The nanobody covers a mostly helical surface on its target, a nucleotidyltransferase. Acidic and other polar side chains lie there alongside a tryptophan, a tyrosine and several aliphatic residues, and a loop adds a histidine and a lysine.

Target sequence: MERLKLRYNDCRNAIKTLKIILDEKYSIIVRDATIQRFEYTFEAFWKFVKEFLREREGIVCNSPKKCFRELFSIGEVIGEKEATKLLEMVDDRNMTSHTYKEEVAQILFNWINGYYKLMEKTISKLDILMTI

Starting nanobody: QVQLVQSGGGLVQAGGSLRLSCAASVRIEDIRNMGWYRQAPGKQRELVADIYSSGSTFYADSGKGRFTISRDNAKNTVYLQMNRLKPEDTAVYYCHAILGSDDVDIAWGQGTQVTVSS

In silico complex, binder last:
């Protein structure tokens, strides 16, 4: 339980930093910061989901995609459409290694707002389950 | 090279509707995602809507609730239905496609002018 709360707090802090930069006026510097904050928010988020599944459901998962599939399998948190979007987010996280290409960076930037909303909604639902 | 051919667009009064089409030279099932960007004069190109081969969709806030992206695999075509159009929607609309995650290839359509008069 203490480890789960630490992962939750790390994830909430990362999500907050991502929201702050998403609200900033566009510039190439803001875009690059948004992609970087997405990267570490993604890491904090899937590691929180991993710890939640281990602690509350007794489920072990060792990759982001496996963790998101298991999160769908327990029900009550995400439906099929959200699970599909989370799996797609993993692929887009992997595209961040190509952001030296200007067009790739711009396209990824445009998707991040949707991924932010998905992660925020998911962690909010998990927070409710943690209080039970 | 993947070619994207756009059709649709034009002049419409505020409150009206338009449907944009984007036909691909390859099977759209093999394209990771397709979508629409727009660029108004003096502004940056911005996302309007995206659709993945899975059917997942993303919408920018500016068109959410008014715009619908869809695909027809049989015709290798993606559509953007735009309802309740506003003068602020006036822009050149560009179809795009992303072909893979490892070697990211991006294709763009030629652009289609949409003009919404008040």
């Amino acid at each position: 339980m203490e480890r789960l709360k630490l992962r939750y707090n790390d994830c909430r802090n990362a999500i907050k930093t991502l929201k702050i930069i998403l609200d900033e006026k566009y510039s190439i510097i803001v875009r690059d910061a948004t992609i970087q904050r997405f990267e570490y928010t993604f890491e904090a988020f899937w590691k929180f989901v991993k710890e939640f599944l281990r602690e509350r459901e007794g489920i072990v998962c060792n990759s982001p995609k496996k963790c998101f599939r298991e999160l769908f399998s327990i029900g009550e948190v995400i439906g099929e459409k959200e699970a599909t979007k989370l799996l797609e987010m993993v692929d887009d996280r992997n595209m961040t290694s190509h952001t030296y290409k200007e067009e790739v960076a711009q396209i990824l930037f445009n998707w991040i707002n949707g991924y932010y909303k998905l992660m925020e909604k998911t962690i909010s639902k998990l927070d409710i389950l943690m209080t039970i | 090279q993947v070619q994207l051919v756009q059709s649709g667009g034009g002049l419409v009064q505020a409150g009206g509707s338009l449907r944009l089409s984007c036909a691909a030279s390859v099977r759209i099932e093999d394209i990771r995602n397709m979508g629409w960007y727009r660029q108004a004069p003096g502004k940056q190109r911005e996302l309007v809507a995206d659709i993945y081969s899975s059917g997942s969709t993303f919408y920018a806030d500016s068109g959410k609730g008014r715009f619908t992206i869809s695909r027809d695999n049989a015709k290798n075509t993606v559509y953007l239905q735009m309802n309740r159009l506003k003068p602020e929607d006036t822009a050149v609309y560009y179809c795009h496609a992303i072909l893979g995650s490892d070697d990211v290839d991006i294709a763009w359509g030629q652009g289609t002018q949409v003009t919404v008069s008040s």

Residues are numbered sequentially along each chain, not by an antibody numbering convention. Every structure and effect described here is a model's prediction, and none has been tested in an experiment.

At the outset, the binder's CDR1 and CDR2 face target residues Glu88, Asp92, Trp111 and Tyr115. CDR3 lies over Met95, His98, Glu103, Val104 and Ile107 of the target, while framework residues reach its Asn110. Each round makes one or more swaps in the current lead, the best design so far, and compares the variant with it.

Round 1 swaps Phe58 to Tyr in the binder's CDR2. Benchmarked against the current lead, the variant ranks about equally for predicted binding. Phe58 rests against the target's Trp111 and Tyr115, whereas the tyrosine, with its added hydroxyl, keeps no lasting contact with the target. Since that loss costs so little, the ring's packing is probably contributing little here. The starting design remains the lead.

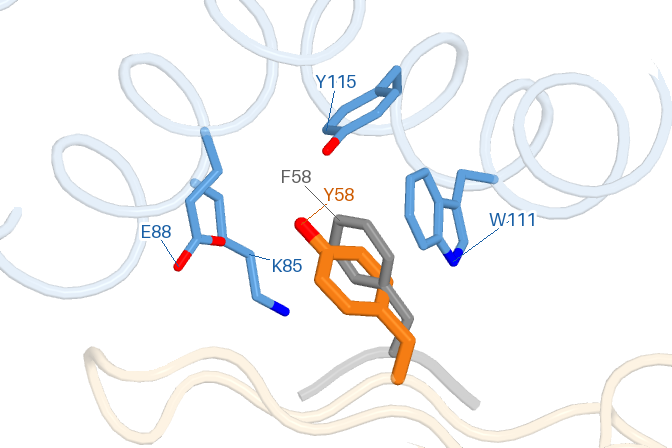
Phe58 to Tyr near target Lys85, Glu88, Trp111 and Tyr115, with the old side chain in gray, the new one in orange and target residues in blue, as in all the close-ups. Throughout, dashed lines are the polar contacts of just the one model drawn; a bond that most other predictions lack is treated as absent in the text.

Round 2 makes two swaps in CDR1, Arg32 to Leu and Asn33 to His. With both introduced, the predicted affinity for the target rises sharply. Arg32 forms a salt bridge with the target's Asp92; the leucine gives this up and lies against Asp91 and Met95. Asn33 only leans on the target's Trp111, but the histidine hydrogen bonds to Asp92 and packs against both Ile107 and Trp111. Nearby, the binder's Tyr52 trades its hydrogen bond to Tyr115 for one to the backbone of Glu88.

Histidine offers a polar edge and a flat face, which plausibly suits a spot where an acid sits beside hydrophobic residues. The swaps arrive together, however, so neither can claim the gain alone. Both are carried forward.

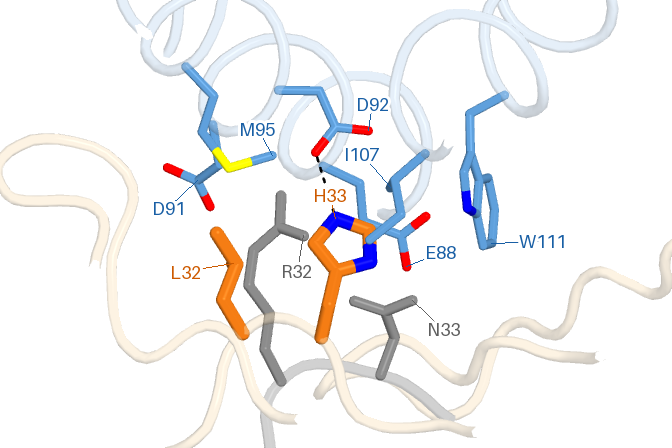
Arg32 to Leu and Asn33 to His, with target Glu88, Asp91, Asp92, Met95, Ile107 and Trp111.

Round 3 swaps Ser56 to Ile in CDR2, and predicted binding deteriorates relative to the current lead. The serine hydrogen bonds to the target's Glu88 and touches Trp111. Isoleucine keeps the Trp111 contact and reaches Lys85, but its side chain cannot form a hydrogen bond. A likely cost is that a greasy group now stands where the carboxylate had a polar partner. Ser56 stays.

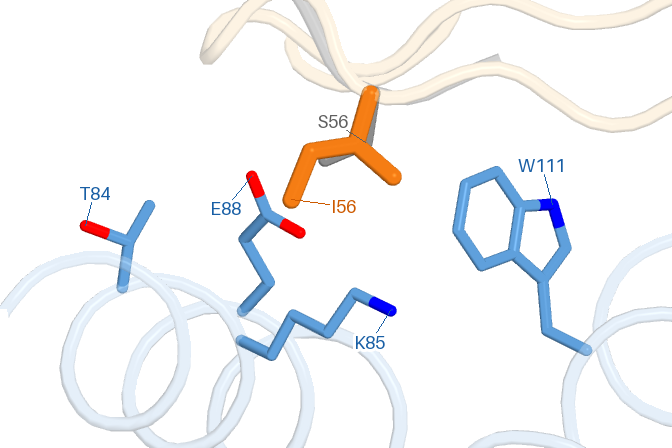
Ser56 to Ile, with target Thr84, Lys85, Glu88 and Trp111.

Round 4 sets Ser56 to His against the current lead, and the prediction is roughly a tie. Like serine, histidine hydrogen bonds to the target's Glu88 and touches Trp111, and its ring also packs against Thr84, Lys85 and Glu88. Taken with the isoleucine result, this suggests that the position tolerates bulk provided the polar link survives, although the wider contact earns nothing. The lead is unchanged.

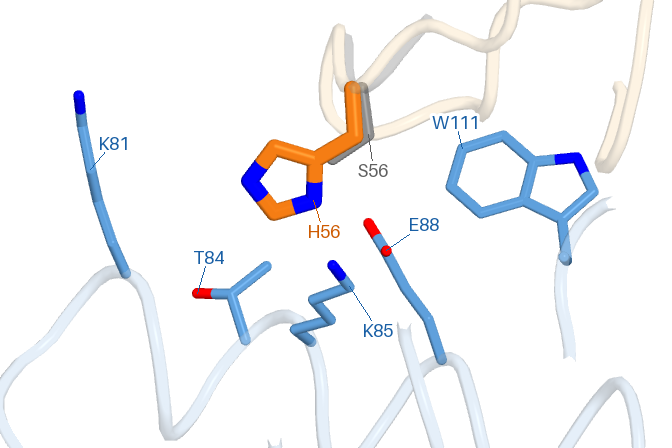
Ser56 to His, with target Lys81, Thr84, Lys85, Glu88 and Trp111.

In round 5, introduce Thr57 to Ala in CDR2 and you get no real shift in predicted binding. Both side chains merely graze the target's Trp111, so trimming away the threonine's hydroxyl and methyl groups apparently removes little that the interface uses. The lead keeps Thr57.

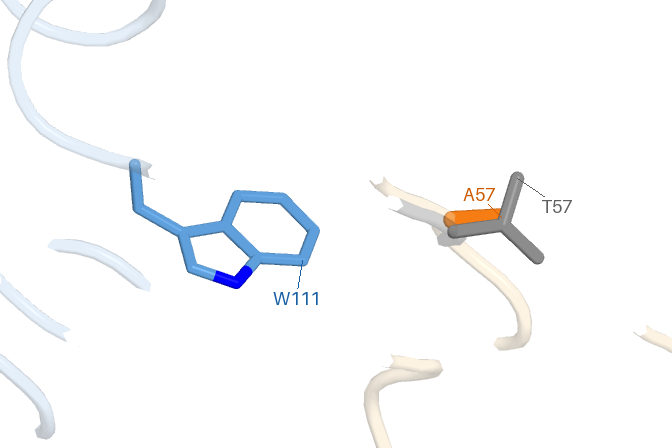
Thr57 to Ala beside target Trp111.

Round 6 swaps His96 to Ile in CDR3. Measured against the current lead in the model, this variant ranks about level for binding. The histidine packs against the target's Ile107, while the isoleucine touches Glu103 instead. One packing partner seems to substitute for the other with no net benefit, and His96 is retained.

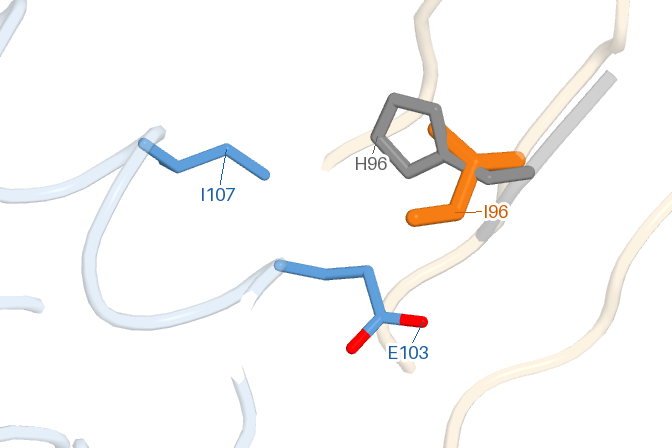
His96 to Ile, with target Glu103 and Ile107.

Round 7 combines His33 to Asn in CDR1 with Phe58 to Met in CDR2. With these swaps in place, the computed affinity falls. Back to asparagine, position 33 loses its hydrogen bond to the target's Asp92 and its packing on Ile107, and only brushes Trp111. The binder's Leu32 also slips off Met95. Methionine at 58 touches Asn110 and Trp111, just as phenylalanine does in this lead. The lost contacts point toward position 33 as the cause, but a double swap cannot prove it. Neither change is kept.

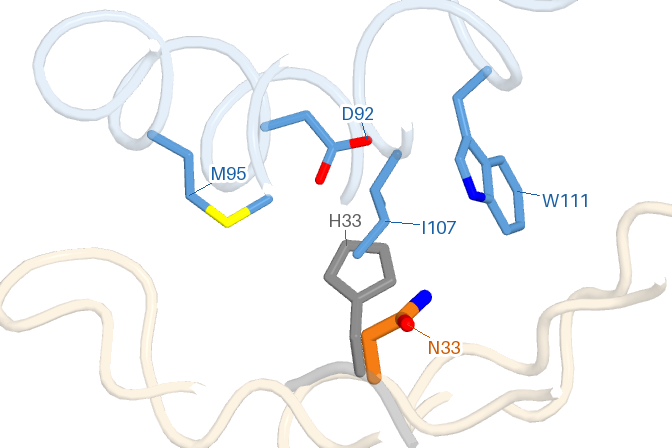
His33 to Asn, with target Asp92, Met95, Ile107 and Trp111.

Round 8 swaps Phe58 to Ile on its own, and predicted binding improves over the current lead. Old and new side chains both sit against the target's Asn110 and Trp111, so the contacts do not explain the gain. Perhaps a compact, branched side chain fits beside the tryptophan more comfortably than a ring does. Ile58 joins Leu32 and His33 in the new lead.

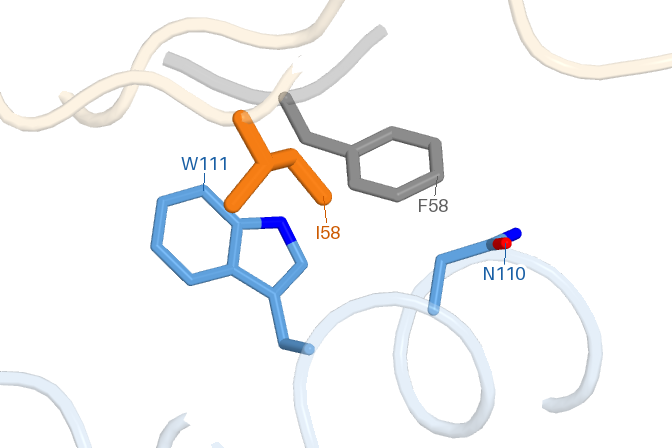
Phe58 to Ile, with target Asn110 and Trp111.

Round 9 pits two CDR2 swaps, Tyr52 to Phe and Ile58 to Glu, against the current lead, and the predicted advantage goes to the lead. Without its hydroxyl, residue 52 still packs against the target's Glu88 and Asp92, but it loses the hydrogen bonds to Asp92 and the Glu88 backbone, as well as its contact with Trp111. Glu58 gains a salt bridge to Lys85 and stays on Trp111 while leaving Asn110. The binder's Asp50 also loses its hydrogen bond to Trp111.

The new salt bridge evidently does not make up for the rest. Either swap could be responsible, as one removes a polar partner from an acidic patch and the other brings more negative charge near it. Both are dropped.

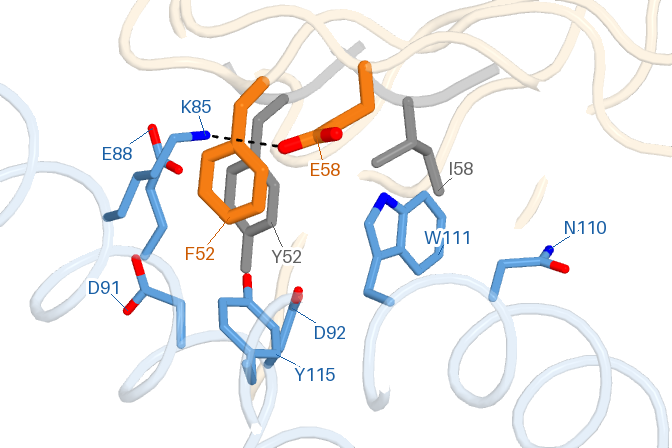
Tyr52 to Phe and Ile58 to Glu, with target Lys85, Glu88, Asp91, Asp92, Asn110, Trp111 and Tyr115.

In round 10, put Val104 to Tyr into the binder's CDR3 and predicted binding stays about where it was. The valine packs against the target's Met95 and His98 and makes a backbone hydrogen bond with Lys101. Tyrosine keeps that packing and extends to Asn94, but the bond to Lys101 disappears. Gains and losses appear to cancel, so the lead keeps its valine.

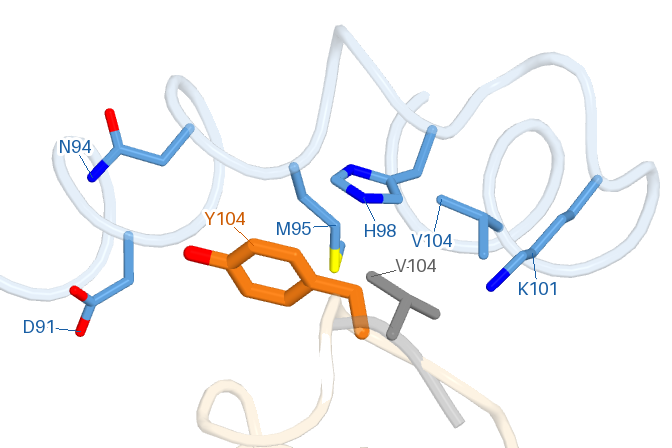
The binder's Val104 to Tyr, with target Asp91, Asn94, Met95, His98, Lys101 and Val104.

Round 11 pairs Asp50 to Trp with Thr57 to Ser, both in CDR2. Compared with the current lead, the variant ranks far lower for predicted binding. Asp50 packs against the target's Ile107 and Trp111 and hydrogen bonds to the latter, whose indole NH is a natural donor for a carboxylate. Tryptophan at 50 retains only the Ile107 contact. Residue 57 skims Trp111 before and after, and it has already tolerated alanine, so position 50 is the likelier culprit, though this round does not isolate it. The lead stands.

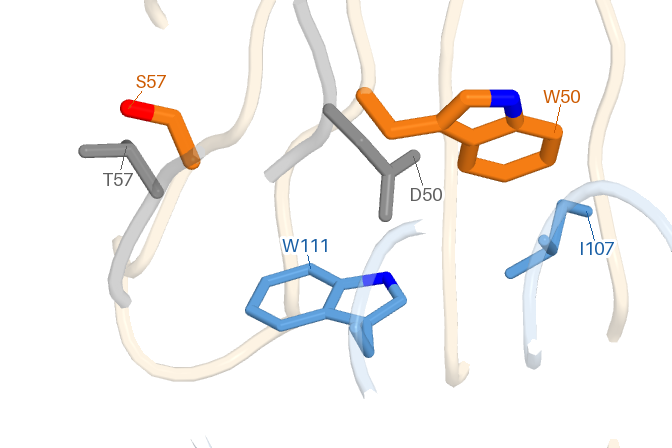
Asp50 to Trp and Thr57 to Ser, with target Ile107 and Trp111.

Round 12 swaps Asp102 to Asn in CDR3, and the modelled affinity holds about steady. Both residues make the same backbone hydrogen bond with the target's His98. A link made through the main chain need not depend on side-chain charge, which would explain the indifference. Asp102 remains.

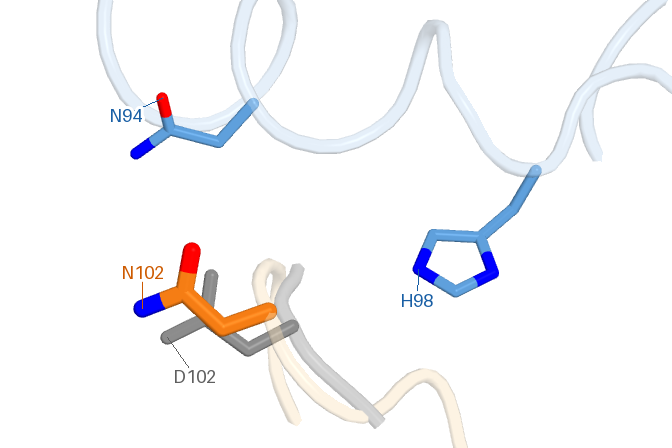
Asp102 to Asn, with target Asn94 and His98.

Round 13 swaps Asp50 to Tyr alone, and predicted binding deteriorates severely against the current lead. The tyrosine touches the target's Ile107 but loses the aspartate's hydrogen bond and packing with Trp111. The disturbance spreads: the binder's His33 comes away from Ile107 and Trp111, and its Leu47 from Asn110. Tyr52 picks up a hydrogen bond to Trp111, yet this does not rescue the variant. A large ring seems a poor substitute for a short acceptor here, and Asp50 is kept.

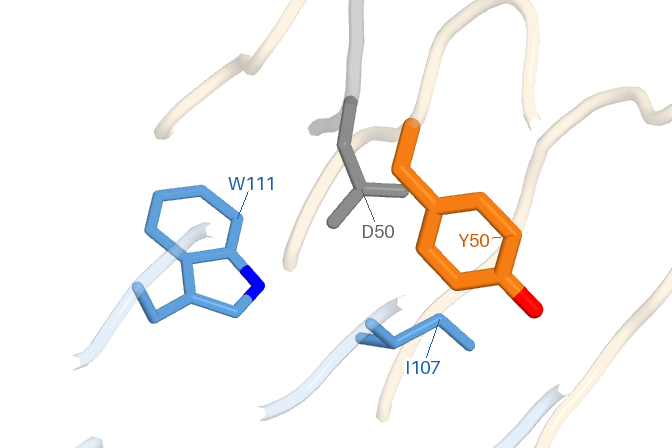
Asp50 to Tyr, with target Ile107 and Trp111.

Round 14 matches Tyr52 to Arg, in CDR2, against the current lead, and the variant holds a large predicted advantage. Arginine preserves the tyrosine's packing against the target's Glu88 and Trp111. It gives up the hydrogen bond to the Glu88 backbone, but replaces the one to Asp92 with a salt bridge and adds a hydrogen bond to Tyr115. Around it, the binder's Ser54 gains a backbone hydrogen bond with Glu88 as Ser56 loses its bond to that residue.

The likely reason for the gain is that arginine does two jobs, laying its long stem along the surface while bringing positive charge to an acidic patch. Arg52 is carried forward.

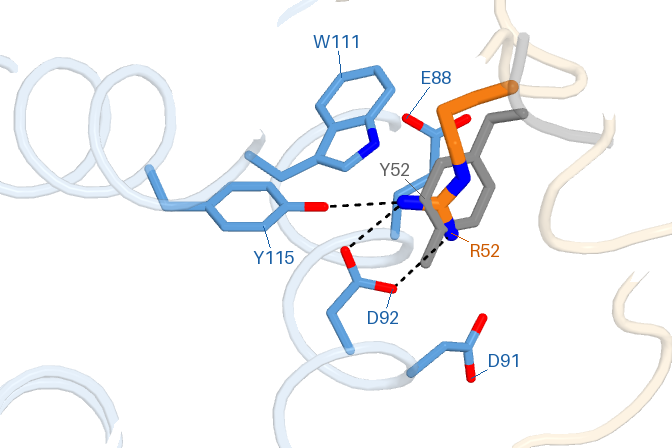
Tyr52 to Arg, with target Glu88, Asp91, Asp92, Trp111 and Tyr115.

In round 15, introduce Asp50 to Phe and you get a steep decline in predicted binding. Once again, position 50 loses its hydrogen bond and packing with the target's Trp111 and is left touching Ile107. The binder's His33 now hydrogen bonds to Trp111 and its Arg52 forms a salt bridge with Glu88, but Ser54 loses its backbone bond to Glu88 and Asp105 its salt bridge to Lys101. All three aromatic replacements at 50 fare similarly, though they cannot tell us whether added bulk or the missing carboxylate matters more. The swap is discarded.

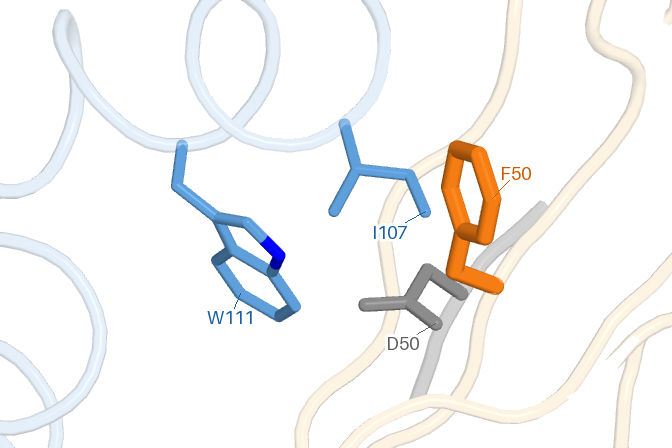
Asp50 to Phe, with target Ile107 and Trp111.

The best design overall is the lead from round 14, which carries Arg32 to Leu, Asn33 to His, Tyr52 to Arg and Phe58 to Ile. It is predicted to bind far better than the starting nanobody, and its interface is modelled with confidence.

Final nanobody: QVQLVQSGGGLVQAGGSLRLSCAASVRIEDILHMGWYRQAPGKQRELVADIRSSGSTIYADSGKGRFTISRDNAKNTVYLQMNRLKPEDTAVYYCHAILGSDDVDIAWGQGTQVTVSS

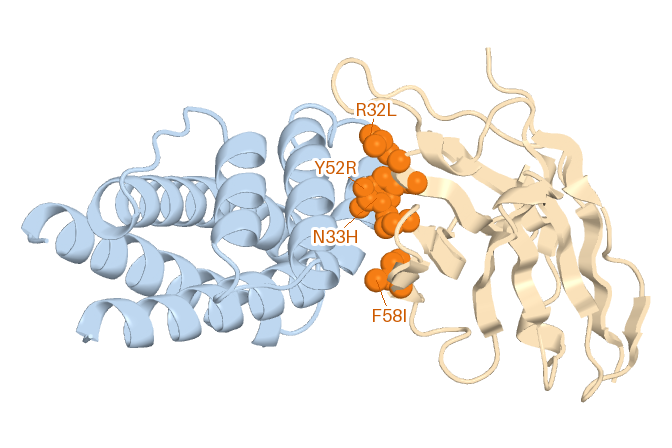
The whole final complex, with the target in pale blue, the binder in pale orange and the side chains that differ from the start as orange spheres.

What does this target want from a binder? The predictions favor one that engages Trp111 and the neighboring acids, Glu88 and Asp92, together. On the binder, that means a short acceptor, aspartate, at 50 for Trp111, and a long, positively charged arginine at 52 for Asp92 and Tyr115. They favor Leu32 and His33 as a pair, with the histidine linking Asp92 to the hydrophobic patch of Met95, Ile107 and Trp111, and a branched aliphatic isoleucine at 58 against Asn110 and Trp111. Position 56 did better with a polar side chain than with isoleucine, at least while residue 52 was tyrosine. Binder positions 57, 96, 102 and 104 tolerate the swaps tried without gaining from them.

Above all, the predictions argue against an aromatic ring at 50. They also disfavor Phe52 combined with Glu58, and Asn33 combined with Met58. On this surface, they give little reward for extra packing or a new salt bridge that comes at the price of existing hydrogen bonds to Trp111 or the acidic patch with nothing to replace them.